# Substitutions in a minibinder against a Holophagaceae STAS domain protein

The binder covered a largely helical surface of a STAS domain-containing protein from Holophagaceae, where exposed leucine, valine and phenylalanine side chains lay among polar and charged residues. All structures and outcomes described here were computational predictions, not laboratory measurements.

Target sequence: MNLTSRNEDRTATIGLDGRFTFEAHAAFKASTRNALETPGLERIVLDMEKVTYLDASSLGMILLLREAAEARQVSVELRRPSAPVMNLLEVVRFERLFKITS

Starting binder, 79 residues: SKEELKQIEFLLKELEEQASKLLKMREDGDDYDDLSEYVERWFEYLYEAIAPIGNANPDDPRFRKLKKKAIKIYKKINQ

Co-folded model of the target and the binder:
């Protein structure tokens, strides 16, 4: 999986491209920690437009990101999940925890 | 419902695969702390999600089997 990162207007947007699995954990962890260490950051957006698959470890990574961000008063949003990914997110009721936008 | 049980079965299969990966990394002496944390956090969340379904279907043998499987997976990753 490839990650991109862009910071603008107190928002860090992390683009996820491919299969979001444990193999991505080091890059995901580095990108999100770097974003959370940014002074004045208010929001992290996970752009999932190009995510084709999530597994148990990636879902856990997203939950732990939310907890770390909450401790710093930073919101986490999920953006543009594909229909298959959105169906998975709905089954696990992630809309209770995250703002999910198209 | 039948659709919810099917999806939970799928998610438990995914969790079991990650737990097996975790145990292999532990056996090999690899650094598994990150994977353990991710899988444990996901297990806790998934278990909470299935609990209401189980409470509504206490006699359903499929739920009992799923719950037993989930507990077995959790014990494996915490041994």
């Amino acid at each position: 999986m490839n990650l991109t990162s862009r910071n603008e207007d107190r928002t860090a947007t992390i683009g996820l491209d491919g299969r979001f699995t444990f193999e991505a954990h080091a890059a995901f962890k580095a990108s999100t920690r770097n974003a959370l260490e940014t002074p004045g950051l208010e929001r992290i957006v996970l752009d999932m437009e190009k995510v084709t698959y999530l597994d148990a470890s990636s879902l856990g990574m997203i939950l732990l990101l939310r907890e770390a961000a909450e401790a710093r008063q930073v919101s986490v949003e999920l953006r543009r999940p594909s229909a298959p990914v959105m169906n998975l997110l709905e089954v696990v009721r992630f809309e209770r925890l995250f703002k999910i936008t198209s | 419902s039948k659709e919810e049980l099917k999806q939970i079965e799928f998610l438990l299969k995914e969790l079991e695969e990650q737990a097996s990966k975790l145990l292999k990394m532990r056996e090999d002496g690899d650094d598994y702390d990150d994977l353990s944390e991710y899988v444990e956090r996901w297990f806790e969340y998934l278990y909470e999600a299935i609990a209401p379904i189980g409470n509504a279907n206490p006699d359903d043998p499929r739920f009992r089997k799923l719950k037993k499987k989930a507990i077995k997976i959790y014990k494996k990753i915490n041994q």

Target residues are marked as such; all others belong to the binder. Each round was compared with the parent sequence, the best design up to that point.

## 1. L11F/P52E

The predicted interaction benefited greatly from L11F/P52E. In helix 1, L11 had only grazed the target, whereas the larger F11 packed against target L59, L88 and V92. In helix 2, E52 replaced an unengaged proline and formed a salt bridge with target R96. Either could explain the gain, and both were carried forward.

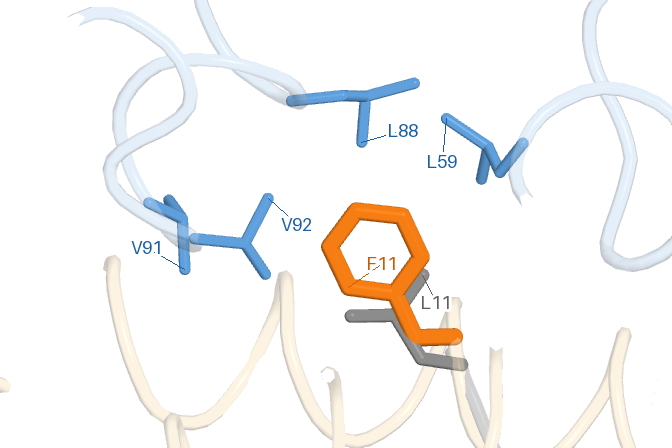
L11F beside target L59, L88, V91 and V92, with the old side chain gray, the new one orange and target residues blue. These views use one predicted model apiece and draw its polar contacts as dashes; the text follows the consensus of the predictions, so the two can differ.

## 2. L46M/E52Y

Following L46M/E52Y, the binder was expected to bind much less tightly. Y52 gave up the salt bridge to target R96, and M46 lost a marginal contact with target V92. Removing the charge was the likelier cause, although it was not isolated.

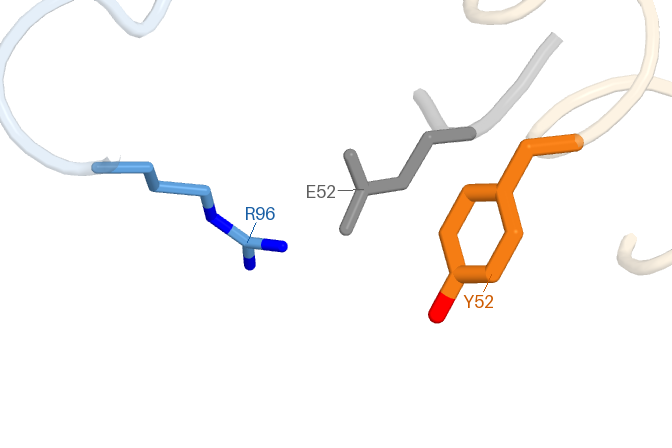
E52Y beside target R96.

## 3. E37K/W42Y

For modelled binding, E37K/W42Y was strongly detrimental. K37 still lay against target L64. Y42 kept target A56, L59 and V92 but no longer reached target F94, suggesting that a single ring covered this hydrophobic patch less fully than tryptophan.

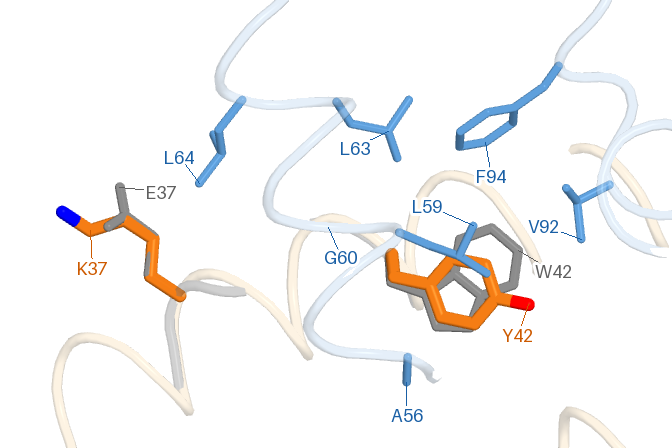
W42Y and E37K with target A56, L59, L64, V92 and F94.

## 4. D34Y/Y38V

D34Y/Y38V was a predicted setback. Y34 traded a salt bridge with target K29 for broader packing, while the short V38 lost target F22, H25 and L64. New salt bridges from D30 to target K29 and R33 apparently did not compensate.

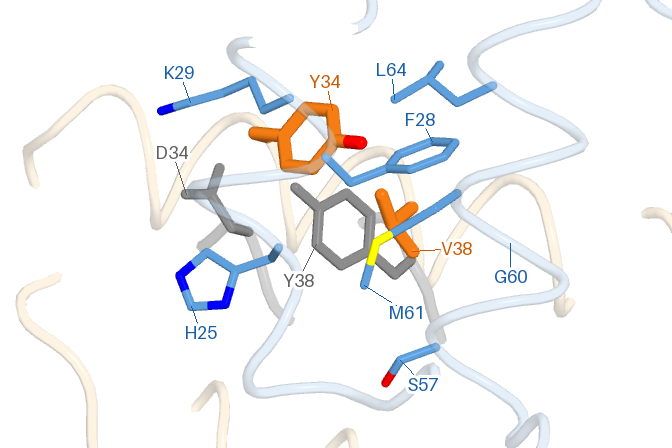
Y38V and D34Y with target H25, K29, S57, M61 and L64.

## 5. D34Q/Y45D

Under D34Q/Y45D, the computed interaction was heavily disfavoured. The variant could not be placed reliably, leaving its contacts unknown. D34 had paired with target K29, and Y45 had covered target L63, V92, F94 and L97, a nonpolar patch probably ill suited to aspartate.

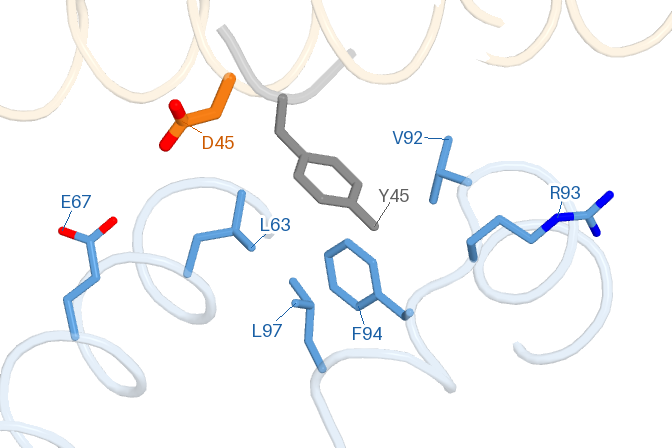
Y45D laid onto the parent's pose, near target L63, V92, F94 and L97.

## 6. E27K/W42F

The modelled interaction suffered greatly with E27K/W42F. Position 27 made no lasting contact before or after. F42, like Y42 earlier, lost target F94, again pointing to ring size.

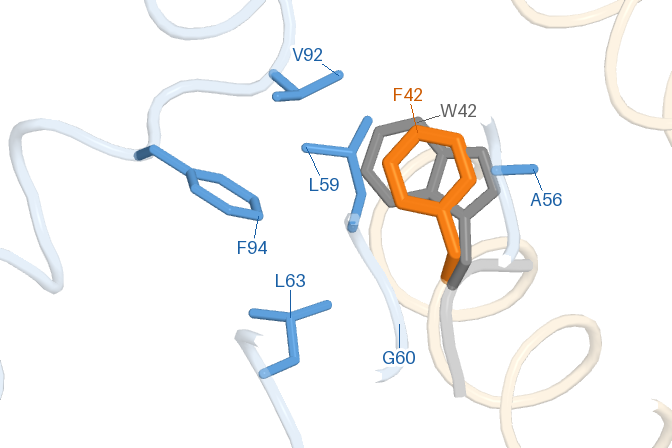
W42F with target A56, L59, V92 and F94.

## 7. I8A/Y45F

After I8A/Y45F, binding was predicted to be weaker. A8 lost the isoleucine's contact with target V91. F45 preserved the ring's packing but, lacking a hydroxyl, could not hydrogen-bond to the backbone of target V92 and R93. Either loss may have mattered.

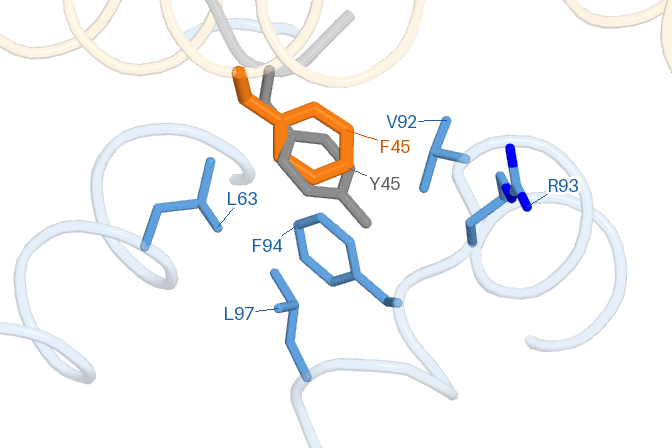
Y45F with target L63, V92, R93, F94 and L97.

## 8. E4S/E14W

In terms of predicted binding, E4S/E14W was highly detrimental. S4 shed only marginal contacts. W14 spread over target Y53, D55, A56, L59 and L88, exchanging a hydrogen bond to target Y53 for one to the target L54 backbone. Meanwhile, F11 lost target L59 and V92, and K21 lost its salt bridge to target E23, so the bulky ring may have displaced its neighbours.

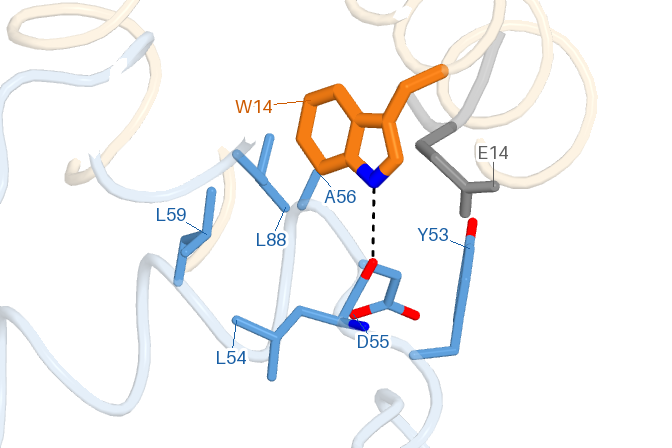
E14W near target Y53, L54, L59 and L88, with the old binder laid onto the new pose.

## 9. L35E/A49Q

L35E/A49Q was a computed improvement. E35 retained the leucine's packing against target F22 and added hydrogen bonds to target H25 and S57. Q49 exchanged packing against target V92 for a hydrogen bond to target R93, and W42 gained target L63. Both substitutions entered the parent sequence, their separate contributions unresolved.

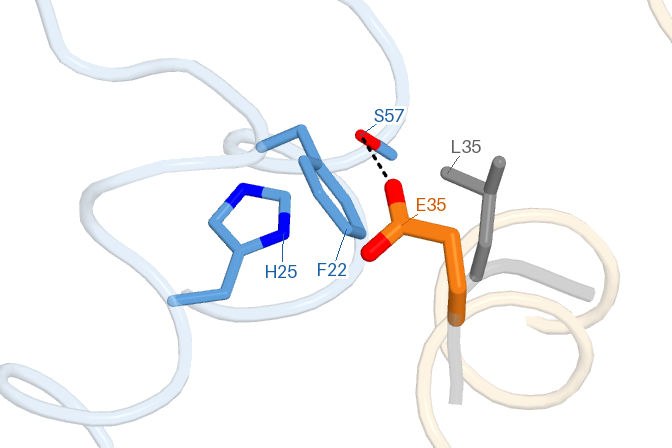
L35E with target F22, H25 and S57.

## 10. E35Y/E37L

With E35Y/E37L, the predicted interaction was essentially unaffected, and the parent sequence was retained. Y35 kept target F22 but lost the hydrogen bonds, suggesting that they were dispensable. L37 rested against target L64, as glutamate had.

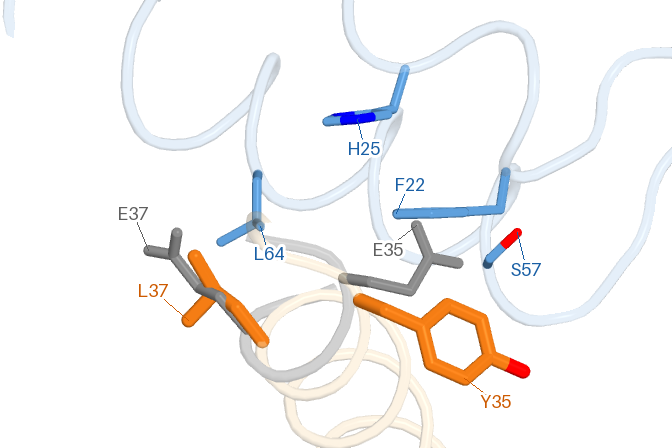
E35Y and E37L with target F22, H25, S57 and L64.

## 11. F11L/Y38R

The modelled interaction changed little with F11L/Y38R, which was not adopted. L11 kept target V92 but lost target R93. R38 preserved the tyrosine's packing partners and hydrogen-bonded to the target S57 backbone, so its long side chain may have stood in for the ring better than valine had.

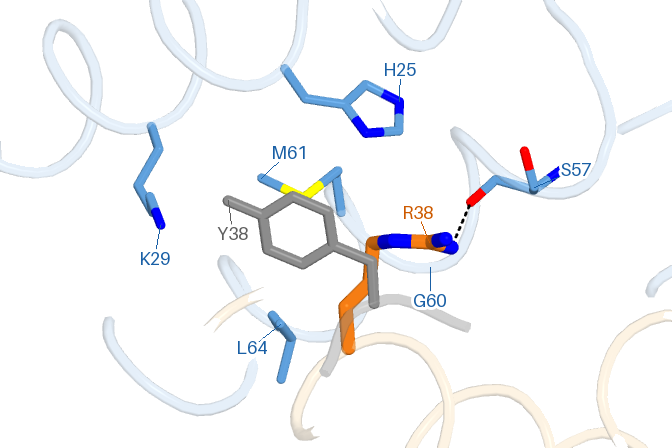
Y38R with target H25, S57, G60, M61 and L64.

## 12. E14Q/V39A

Following E14Q/V39A, the binder was expected to bind more tightly, and both substitutions were carried forward. Position 14 had no persistent contact in either design, and position 39 only brushed target S57 in both. Although E35 gained packing against target H25, the contacts did not clearly explain the improvement.

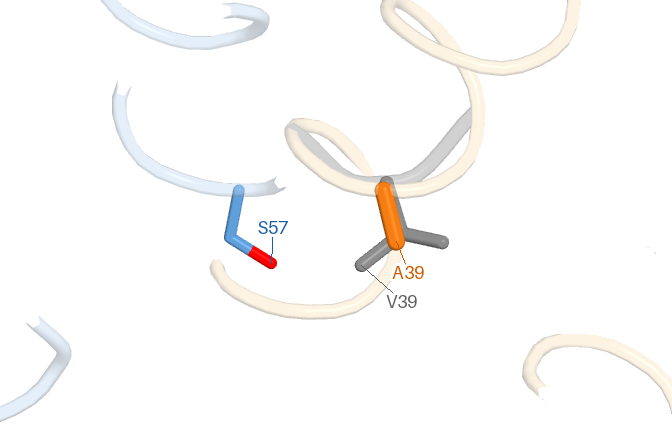
V39A beside target S57.

## 13. W42F/I53L

For computed binding, W42F/I53L was strongly detrimental. F42 lost target L63 and F94, L53 lost target R93, and E35 disengaged from target H25. Packing thus thinned at several points along helix 2.

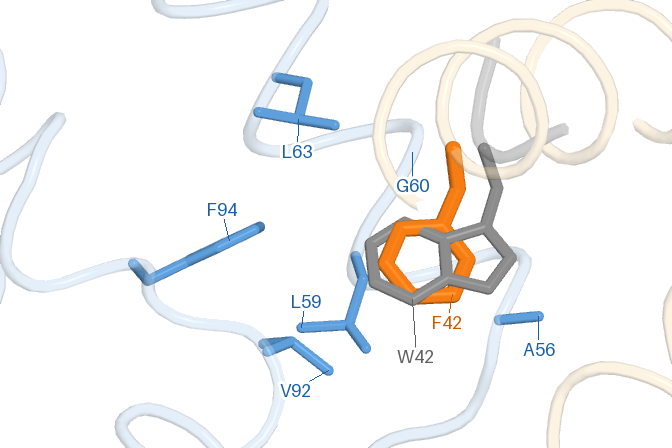
W42F with target A56, L59, L63, V92 and F94.

## 14. W42F/A51I

W42F/A51I amounted to a predicted setback. Neither residue at position 51 engaged the target. F42 held only target A56 and L59, losing target L63, V92 and F94, which made the smaller ring the probable cause.

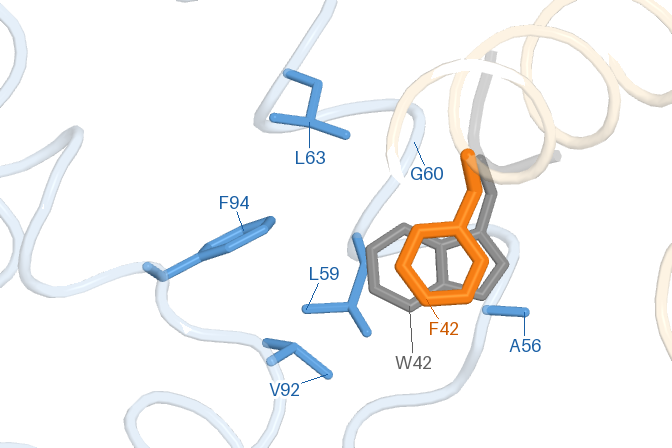
W42F among target A56, L59, L63, V92 and F94.

## 15. E16K/W42F

Under E16K/W42F, the modelled interaction was disfavoured. Position 16 stayed off the interface despite its reversed charge. F42 showed the same losses as in the preceding round, strengthening the case against it.

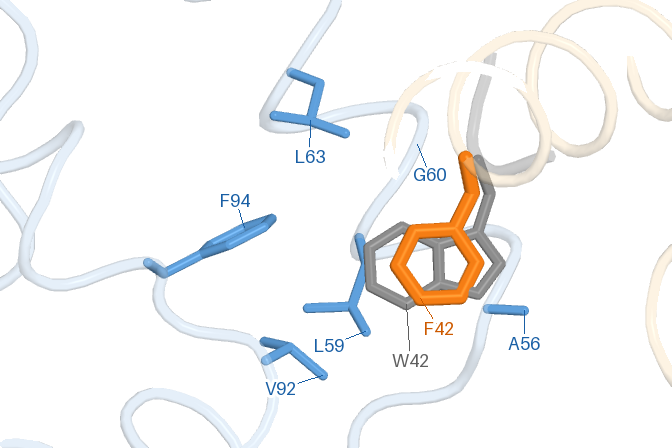
W42F near target A56, L59, L63, V92 and F94.

## 16. E35K/E37L

The predicted interaction was largely unaffected by E35K/E37L, and the parent sequence stood. K35 lost target H25 but still packed against target F22, while L37 kept target L64. Packing at position 35 appeared to matter more than charge.

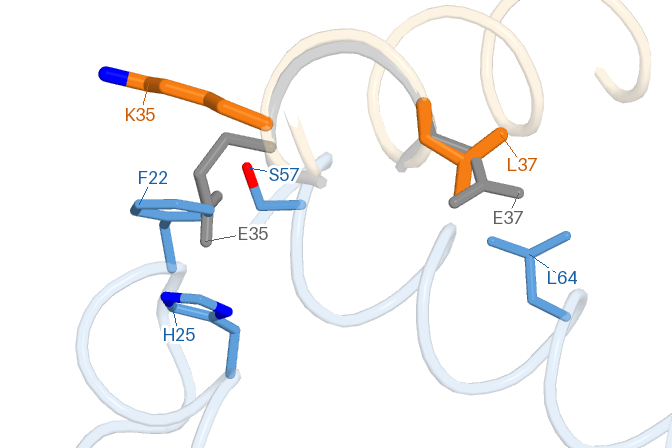
E35K and E37L with target F22, H25, S57 and L64.

## 17. A51I/I53L

After A51I/I53L, the binder was expected to bind about as tightly as the parent sequence, which was kept. I51 remained unengaged, and L53 preserved the contact with target R93. This tolerance implicated W42F in rounds 13 and 14.

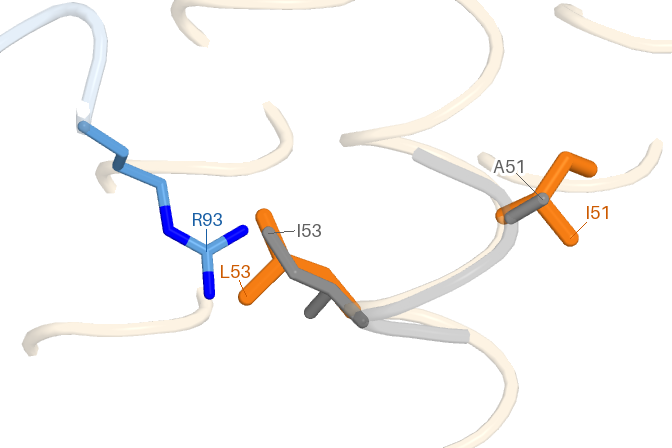
I53L and A51I with target R93.

## 18. S20A/W42F

As far as predicted binding went, S20A/W42F was detrimental. Position 20 had no stable target contact in either form. F42 again lost target L63, V92 and F94, and E35 lost target H25, consistent with a need for the larger indole ring.

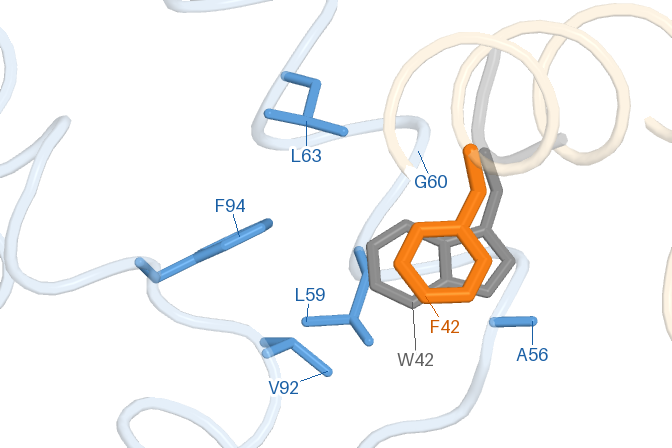
W42F beside target A56, L59, L63, V92 and F94.

## Final design and target preferences

The best design came from round 12 and carried L11F/E14Q/L35E/V39A/A49Q/P52E. It was predicted to bind far better than the starting binder, with a confidently modelled interface.

Final sequence: SKEELKQIEFFLKQLEEQASKLLKMREDGDDYDDESEYAERWFEYLYEQIAEIGNANPDDPRFRKLKKKAIKIYKKINQ

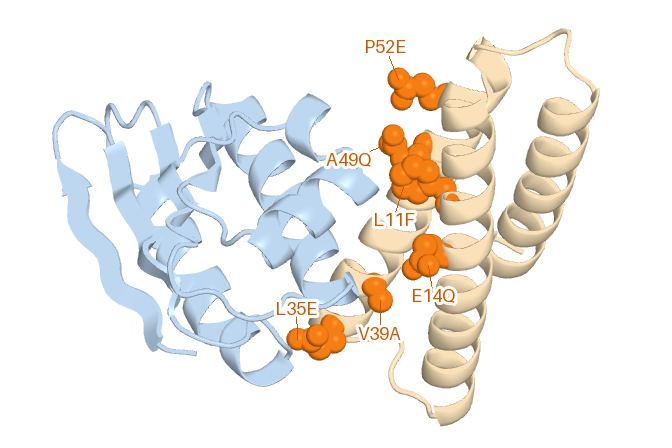
The final complex, with the target pale blue, the binder pale orange and side chains that differ from the start as orange spheres.

The predictions favoured an interface carried by helix 2, with tryptophan at position 42 spanning target A56, L59, L63, V92 and F94. They also favoured tyrosine at 45, whose ring covered target L63, F94 and L97 while its hydroxyl reached the target backbone. Position 38 appeared to need a large side chain, tyrosine or arginine, across target H25, M61 and L64. On helix 1, a hydrophobic residue at 11 met target V92.

Around this core, the favoured designs kept complementary charges: D34 with target K29, R41 with target E67, and E52 with target R96. Positions 35 and 37 tolerated varied side chains that packed against target F22 and L64, respectively. The predictions argued against smaller rings at 42, valine at 38, aspartate or phenylalanine at 45, tryptophan at 14, and removal of the acids at 34 and 52. Because substitutions were always paired, these preferences remained inferences, with that for W42 the best supported.